# Tuning a nanobody against a Methyloligella YARHG domain-containing protein

The chemical problem at this site is a mixed surface. The target, a YARHG domain-containing protein from Methyloligella, presents loops rich in acidic and polar side chains beside a helical stretch of aromatic and aliphatic ones. A binder has to cover the greasy parts while giving any polar group it buries a substitute for water.

Target sequence: MQAYVTTAVAYALLLGTTVLATADMLKYDGMCAMGLASGKTIQTNCNISEEIAGMHYCFGSEEAKAKFMETPEPNIAKAEKFYQSLE

Starting nanobody: QVQLVESGGGLVQAGGSLRLSCAASGITSDIIWMAWYRQDPGKQRALVARITYFGYTRYDDSVKGRFTISRDNAKNTVHLQMNSLKPEDTAVYYCNALANEDLAHYWGQGTQVTVSS

Predicted complex (target, then binder):
Amino acid sequence: MQAYVTTAVAYALLLGTTVLATADMLKYDGMCAMGLASGKTIQTNCNISEEIAGMHYCFGSEEAKAKFMETPEPNIAKAEKFYQSLE
Amino acid sequence: QVQLVESGGGLVQAGGSLRLSCAASGITSDIIWMAWYRQDPGKQRALVARITYFGYTRYDDSVKGRFTISRDNAKNTVHLQMNSLKPEDTAVYYCNALANEDLAHYWGQGTQVTVSS
């Protein structure tokens, strides 16, 4: 079972089965990273994900993940820029 | 018309608790985030806590373990449970919603929280 980054208070049932992914490791509040790189806000439950350099990235589909992973560094740069503009 | 209505602020002794609530109306699209910000005189508003549609949360370091944000997607409401309050938590607290349709932030009027020593 793949652990998601959650608050320990909100998901106490996860404590006994997996290493909880902390909110500090989850990128973009679980939004689709390829969506963000494309200027879109796509909410996910993080069922489709990838760990890159210790950080957990989520995707709305396998196709979005594959596209993101074709050029991860430029896509991360775009996603970061757009995500910061939402704040 | 978009309206965010806050409640639950007030005066409390240090170590006490308050629960802030905010209801959003007039937003017809999904709400990406609902959040609580605080503002001190002469400063920019600062994020206290934020929660996404699927329940992912983010907290300012100073409130981790004391404050809990929650949201009801069906009612478009957000709550902030504020426990173990300190005088440093004294501020005006603002409800915020980021609407998906226009990517615009909407704000409540603010509610005063005052924590006496």

All structures and outcomes here are predictions from a structural model, plausible but not verified by experiment. Numbering is sequential along each chain and follows no antibody scheme.

In the starting model, CDR1 residues Ile32 and Trp33 meet target Met31. CDR2 lies along the target's loops, with binder Arg50 and Arg58 pairing with target Asp29, while CDR3 reaches target Thr41 and the helix around Leu86. Each mutant is built on the running best and compared with it.

## Leu98Tyr

With Leu98Tyr, predicted binding weakens. Leu98 in CDR3 rests against target Leu86, and tyrosine keeps that contact. However, binder Trp33 loses its packing against target Tyr83 and Leu86, which suggests that the larger ring disturbs its neighbour's fit on the helix. The starting design remains the running best.

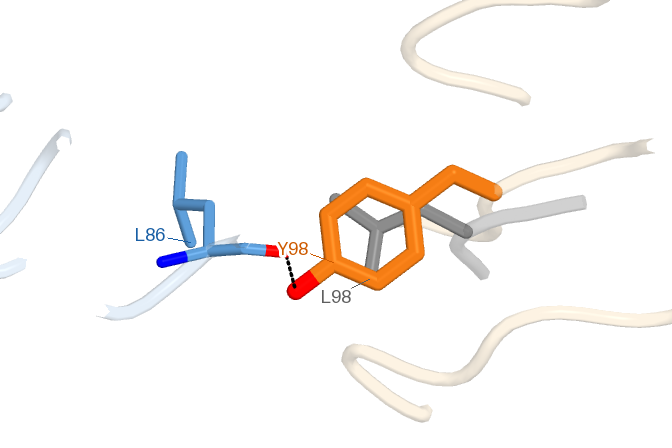
Leu98Tyr beside target Leu86, with the old side chain in gray, the new one in orange and the target residue in blue. Here and below, any dashes link polar atoms that lie close in one sampled model; the text counts only contacts that most of the models share.

## Thr52Gly + Asn100Glu + Ala104Arg

The bottom line on Thr52Gly + Asn100Glu + Ala104Arg is that predicted binding is essentially unaffected. Gly52 in CDR2 gives up the threonine's contact with target Asp29. In CDR3, Glu100 only grazes target Thr41, where asparagine made a hydrogen bond, and position 104 has no lasting contact before or after. The pose also shifts, so these losses are hard to read individually. None of the mutations is kept.

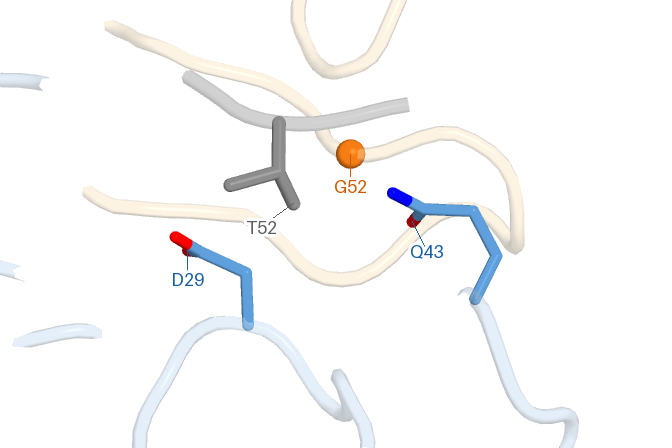
Thr52Gly with target Asp29 and Gln43.

## Phe54Leu + Leu98Tyr

For Phe54Leu + Leu98Tyr, predicted affinity is sharply down. Phe54 in CDR2 normally covers target Gln43, Thr44 and Asn45, but this mutant cannot be placed reliably on the target. Since Leu98Tyr alone costs less, losing the flat ring at 54 probably adds to the damage.

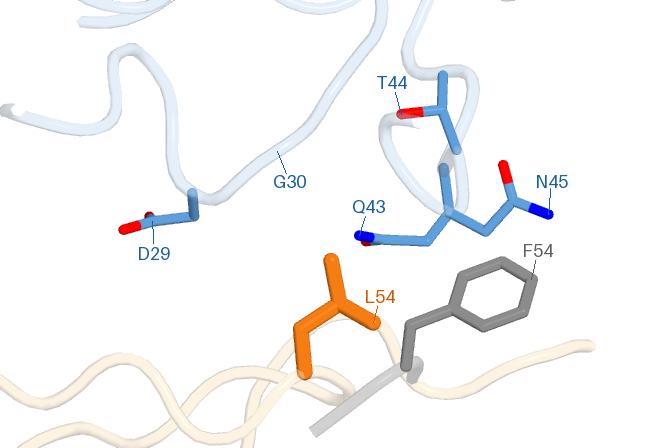
Phe54Leu with target Asp29, Gly30, Gln43, Thr44 and Asn45.

## Leu103Val + His105Phe

When Leu103Val + His105Phe is introduced in CDR3, the modelled complex is far weaker. In the running best, Leu103 sits against target Phe82 and Leu86, and His105 hydrogen-bonds to the Leu86 backbone. Valine has less reach and phenylalanine cannot make that bond. Either could matter, and there is no trustworthy pose to inspect.

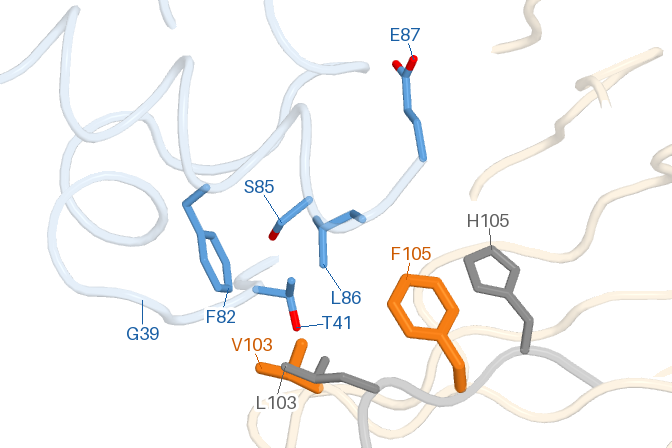
Leu103Val + His105Phe with target residues including Phe82, Ser85, Leu86 and Glu87.

## Tyr53Leu

Here's what Tyr53Leu does to this binder: it leaves predicted affinity about unchanged. Both side chains lean on target Gln43 from CDR2, so this contact seems to need neither the ring nor its hydroxyl. The running best keeps tyrosine.

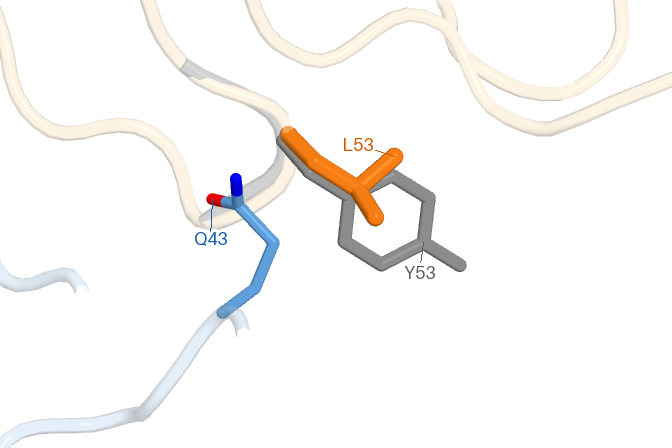
Tyr53Leu next to target Gln43.

## Trp33Leu + Gly55Leu + His105Met

With Trp33Leu + Gly55Leu + His105Met, predicted binding weakens greatly, and no dependable pose emerges. The Trp33 indole spans target Met31, Tyr83, Leu86 and Glu87, an area leucine is unlikely to cover. The mutant also replaces the histidine that bonds to the target backbone and adds bulk at Gly55, which has no stable target contact but may help CDR2 turn. The blame cannot be divided among them.

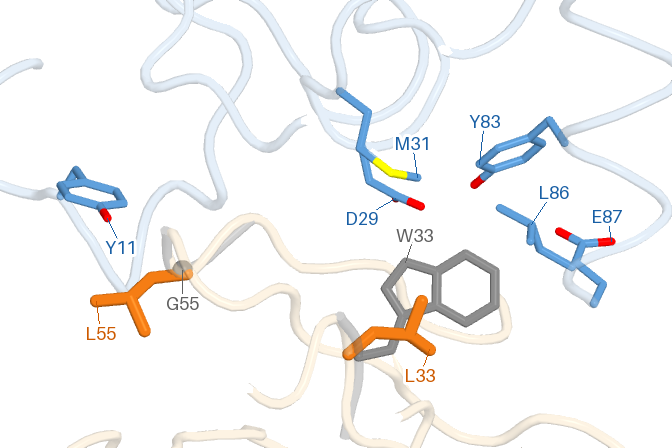
Trp33Leu + Gly55Leu, laid onto the earlier design's pose, with target residues including Met31, Tyr83, Leu86 and Glu87.

## Ile32His + Phe54Glu

The upshot of Ile32His + Phe54Glu is much poorer predicted binding. Ile32 ordinarily touches target Met31 and Thr41, and Phe54 covers the target loop from Gln43 to Asn45. The new contacts cannot be modelled with confidence, but both replacements are more polar, and the cost of stripping water from them is a plausible cause.

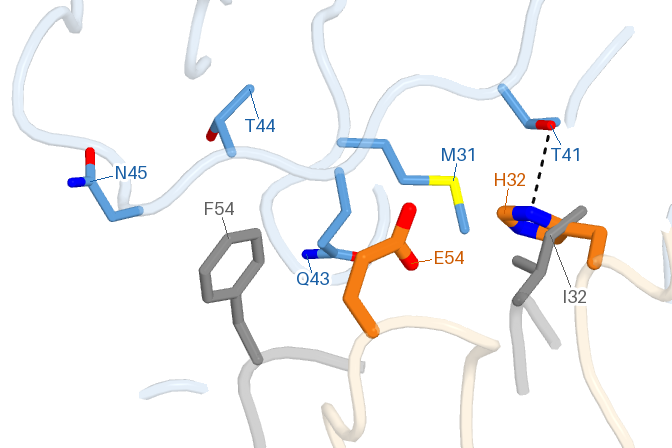
Ile32His + Phe54Glu with target Met31, Thr41, Gln43, Thr44 and Asn45.

## Tyr56Met

For Tyr56Met, computed affinity comes out flat. Tyr56 in CDR2 lies against target Leu26, Asp29 and Gly30 and hydrogen-bonds to the Asn45 backbone. Methionine simply packs against Asp29 and Asn45, which hints that the hydrogen bond brings little net benefit. The mutation is not carried forward.

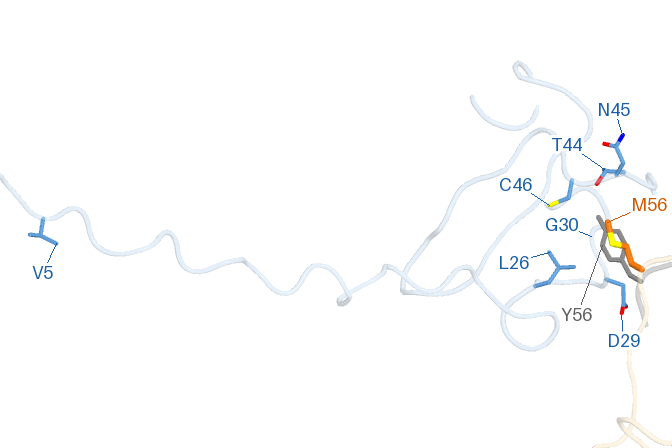
Tyr56Met with target residues including Leu26, Asp29, Gly30 and Asn45.

## Trp33Leu + Asn100Glu

Once Trp33Leu + Asn100Glu is in place, the complex is predicted to be far weaker, with no convincing bound arrangement. The mutations remove the indole that links target Met31 to the helix and the amide that bonds to target Thr41. Glu100 was tolerated in another combination, whereas both Leu33 mutants fare badly. Suspicion therefore falls on losing tryptophan, though that change is not isolated.

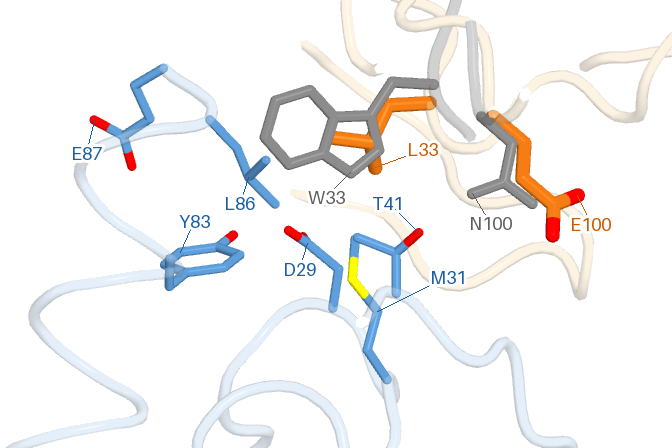
Trp33Leu + Asn100Glu with target residues including Met31, Thr41, Tyr83 and Leu86.

## Tyr56Ile

What Tyr56Ile does is keep expected affinity roughly level. Like methionine, isoleucine contacts target Asp29 and Asn45 and gives up Leu26, Gly30 and the backbone hydrogen bond. Binder Trp33 also loses touch with target Glu87. Position 56 appears to accept several hydrophobic shapes, and the starting design is still the running best.

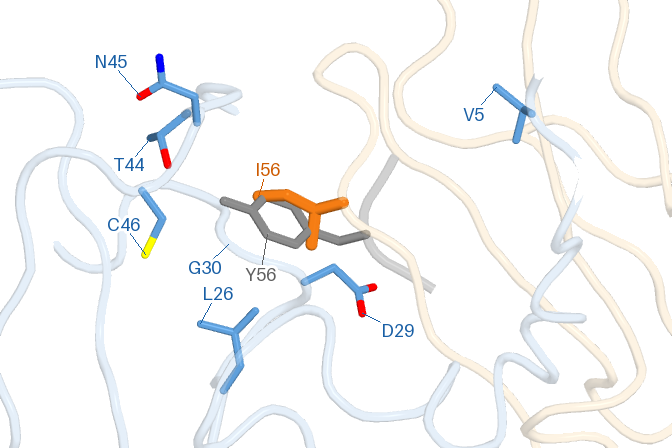
Tyr56Ile with target residues including Leu26, Asp29, Gly30 and Asn45.

## Phe54Tyr + Tyr56Phe

When it comes to Phe54Tyr + Tyr56Phe, predicted binding gets better. Tyr54 covers target Gln43, Thr44 and Asn45 just as phenylalanine did. Phe56 drops the backbone hydrogen bond, keeps target Leu26, Asp29 and Gly30, and now packs against Asn45 and Cys46.

Without its hydroxyl, the ring at 56 may settle more closely between the loops, although the added hydroxyl at 54 could also contribute. Both mutations enter the running best.

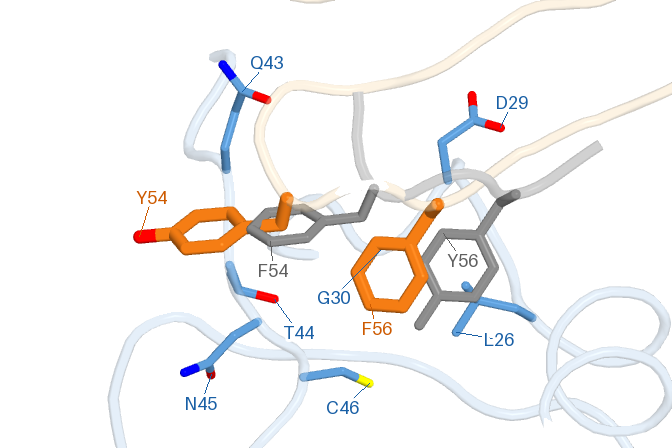
Phe54Tyr + Tyr56Phe with target Leu26, Asp29, Gly30 and Gln43 through Cys46.

## Arg50Lys + Thr57Ala + Asn100Gln

With Arg50Lys + Thr57Ala + Asn100Gln, predicted binding improves. In CDR2, Lys50 preserves arginine's salt bridges to target Asp29 and Glu87 and its hydrogen bond to Tyr83, while Ala57 loses only a glancing contact with target Ala23. Gln100 keeps a hydrogen bond to target Thr41 and also reaches that residue's backbone.

The longer reach of glutamine is an attractive explanation, but the mutations arrive together and none can take sole credit. All three are carried forward.

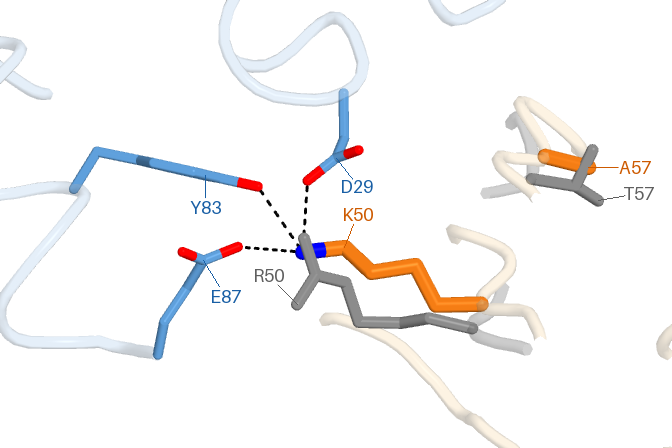
Arg50Lys + Thr57Ala with target Asp29, Tyr83 and Glu87.

## Tyr54Asn + Arg58Lys

The bottom line on Tyr54Asn + Arg58Lys is poorer predicted binding. Asn54 trades broad ring packing for a hydrogen bond to the backbone of target Thr44. Lys58 in CDR2 merely brushes target Ala23 and Asp29, losing arginine's salt bridge to Asp29 and hydrogen bond to Tyr83.

Nearby, binder Lys50 loses its bridge to target Glu87 and binder Phe56 comes off Asp29. A contact gained between binder Leu103 and target Phe82 apparently does not compensate. Lysine preserves the contacts at 50 but may be too short to do so at 58. Neither mutation is kept.

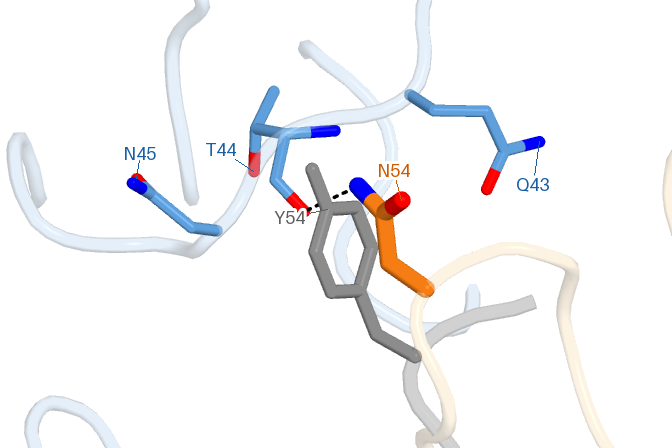
Tyr54Asn with target Gln43, Thr44 and Asn45.

## Ile32Glu + Lys50Val + Tyr54Trp

For Ile32Glu + Lys50Val + Tyr54Trp, computed affinity falls steeply, and the model finds no reliable placement. Valine cannot replace lysine's salt bridges to target Asp29 and Glu87, and Glu32 puts a charge where isoleucine met target Met31. Both make the binder more negative against an acidic site, a likely penalty. Tryptophan may also crowd the loop around target Thr44, but its own effect is unknown.

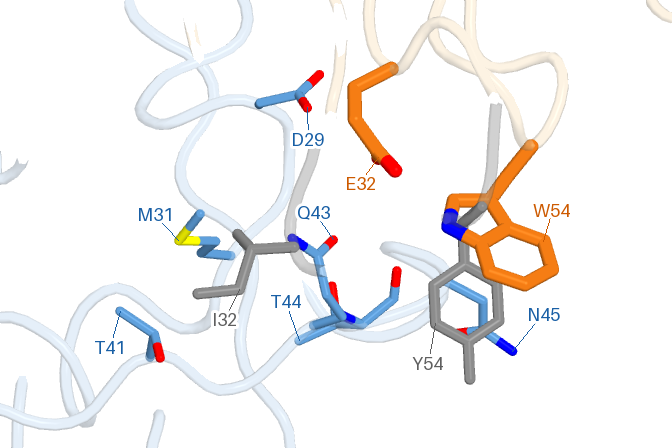
Ile32Glu + Tyr54Trp with target Asp29, Met31, Thr41 and Gln43 through Asn45.

## Lys50Arg + Tyr54Phe + Phe56Tyr

When Lys50Arg + Tyr54Phe + Phe56Tyr is introduced, the modelled complex is much weaker. These mutations restore the starting residues. Arg50 and Phe54 keep the same target partners, while Tyr56 regains its bond to the Asn45 backbone and loses Gly30 and Cys46.

Such modest contact changes do not explain so large a drop. The result does suggest that binder Ala57 and Gln100 cannot sustain the earlier gains on their own. The running best is unchanged.

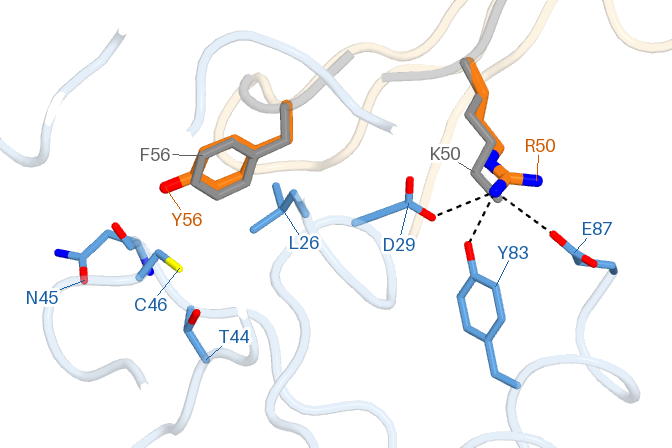
Lys50Arg + Phe56Tyr with target residues including Asp29, Asn45, Cys46, Tyr83 and Glu87.

## Thr52Ser

Here's what Thr52Ser does: it raises predicted affinity. Both residues sit against target Asp29, so the contacts offer no explanation. Serine keeps the hydroxyl and sheds a methyl group, which might ease crowding where binder Lys50, Phe56 and Arg58 converge on the same aspartate. Ser52 joins the running best.

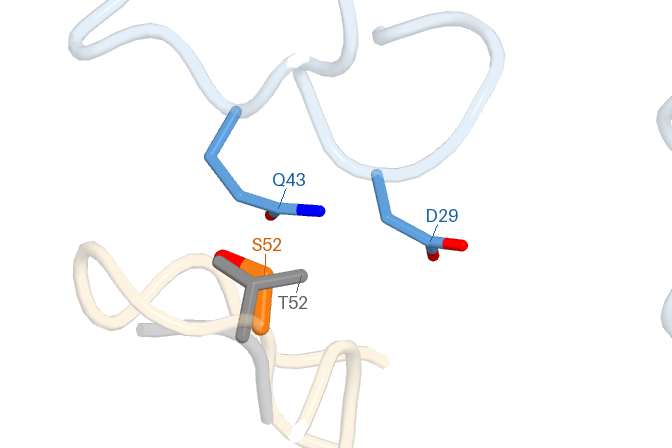
Thr52Ser with target Asp29 and Gln43.

## Leu98Gly

As for Leu98Gly, predicted binding gets far worse. Leu98 only skims target Leu86 in the running best, and glycine makes no lasting contact. The larger changes are in CDR1: Trp33 loses target Tyr83 and Glu87, and Ile32 exchanges target Met31 for Gln43. Binder Leu103 picks up target Phe82.

Both tyrosine and glycine at 98 disturb Trp33, so leucine probably acts as a well-sized support for the indole. Leu98 stays.

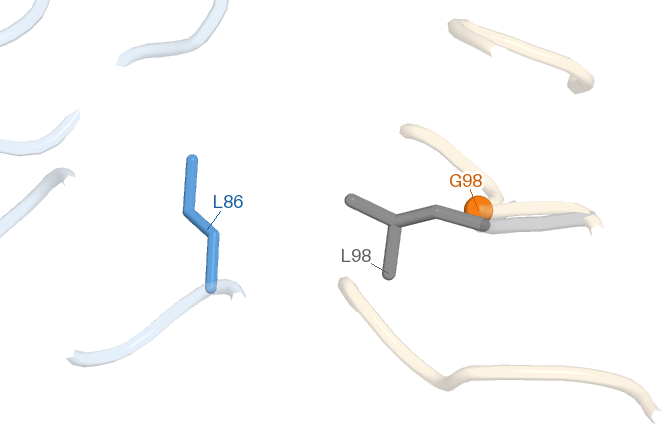
Leu98Gly beside target Leu86.

## What this target wants from a binder

The best design overall carries Arg50Lys + Thr52Ser + Phe54Tyr + Tyr56Phe + Thr57Ala + Asn100Gln. It is predicted to bind far better than the start, and its interface is modelled with confidence.

Final nanobody: QVQLVESGGGLVQAGGSLRLSCAASGITSDIIWMAWYRQDPGKQRALVAKISYYGFARYDDSVKGRFTISRDNAKNTVHLQMNSLKPEDTAVYYCNALAQEDLAHYWGQGTQVTVSS

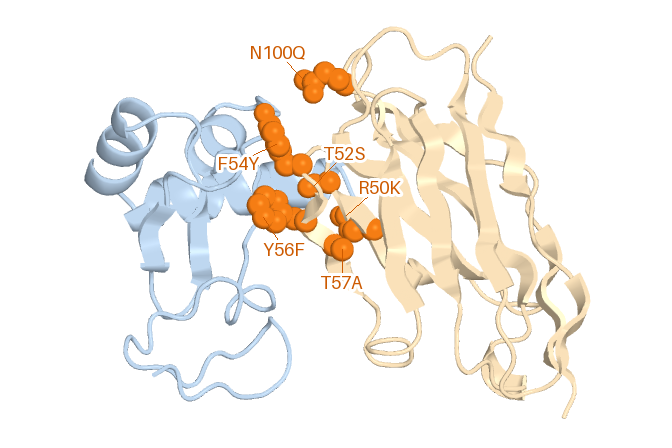
The whole final complex, with the target in pale blue, the binder in pale orange and side chains that differ from the start as orange spheres.

The predictions favor a hydrophobic centre, with binder Ile32 on target Met31, Trp33 reaching from there to the helix, and Leu98 apparently supporting it. Binder Leu103 and His105 hold target Leu86 through packing and a backbone hydrogen bond. Over the target's loops, the favored CDR2 rings are Tyr54 and Phe56 together, while position 53 also tolerates leucine.

For the polar groups, the predictions favor positive side chains of suitable reach: Lys50 between target Asp29 and Glu87, and Arg58 on Asp29, with a small serine at 52 beside them. Gln100 supplies an amide for target Thr41.

They disfavor glycine or tyrosine at 98. On the less direct evidence of combined mutations, they also argue against shrinking Trp33, putting polar or charged residues at 32, removing the ring at 54 or the charge at 50, and replacing Leu103 and His105 together.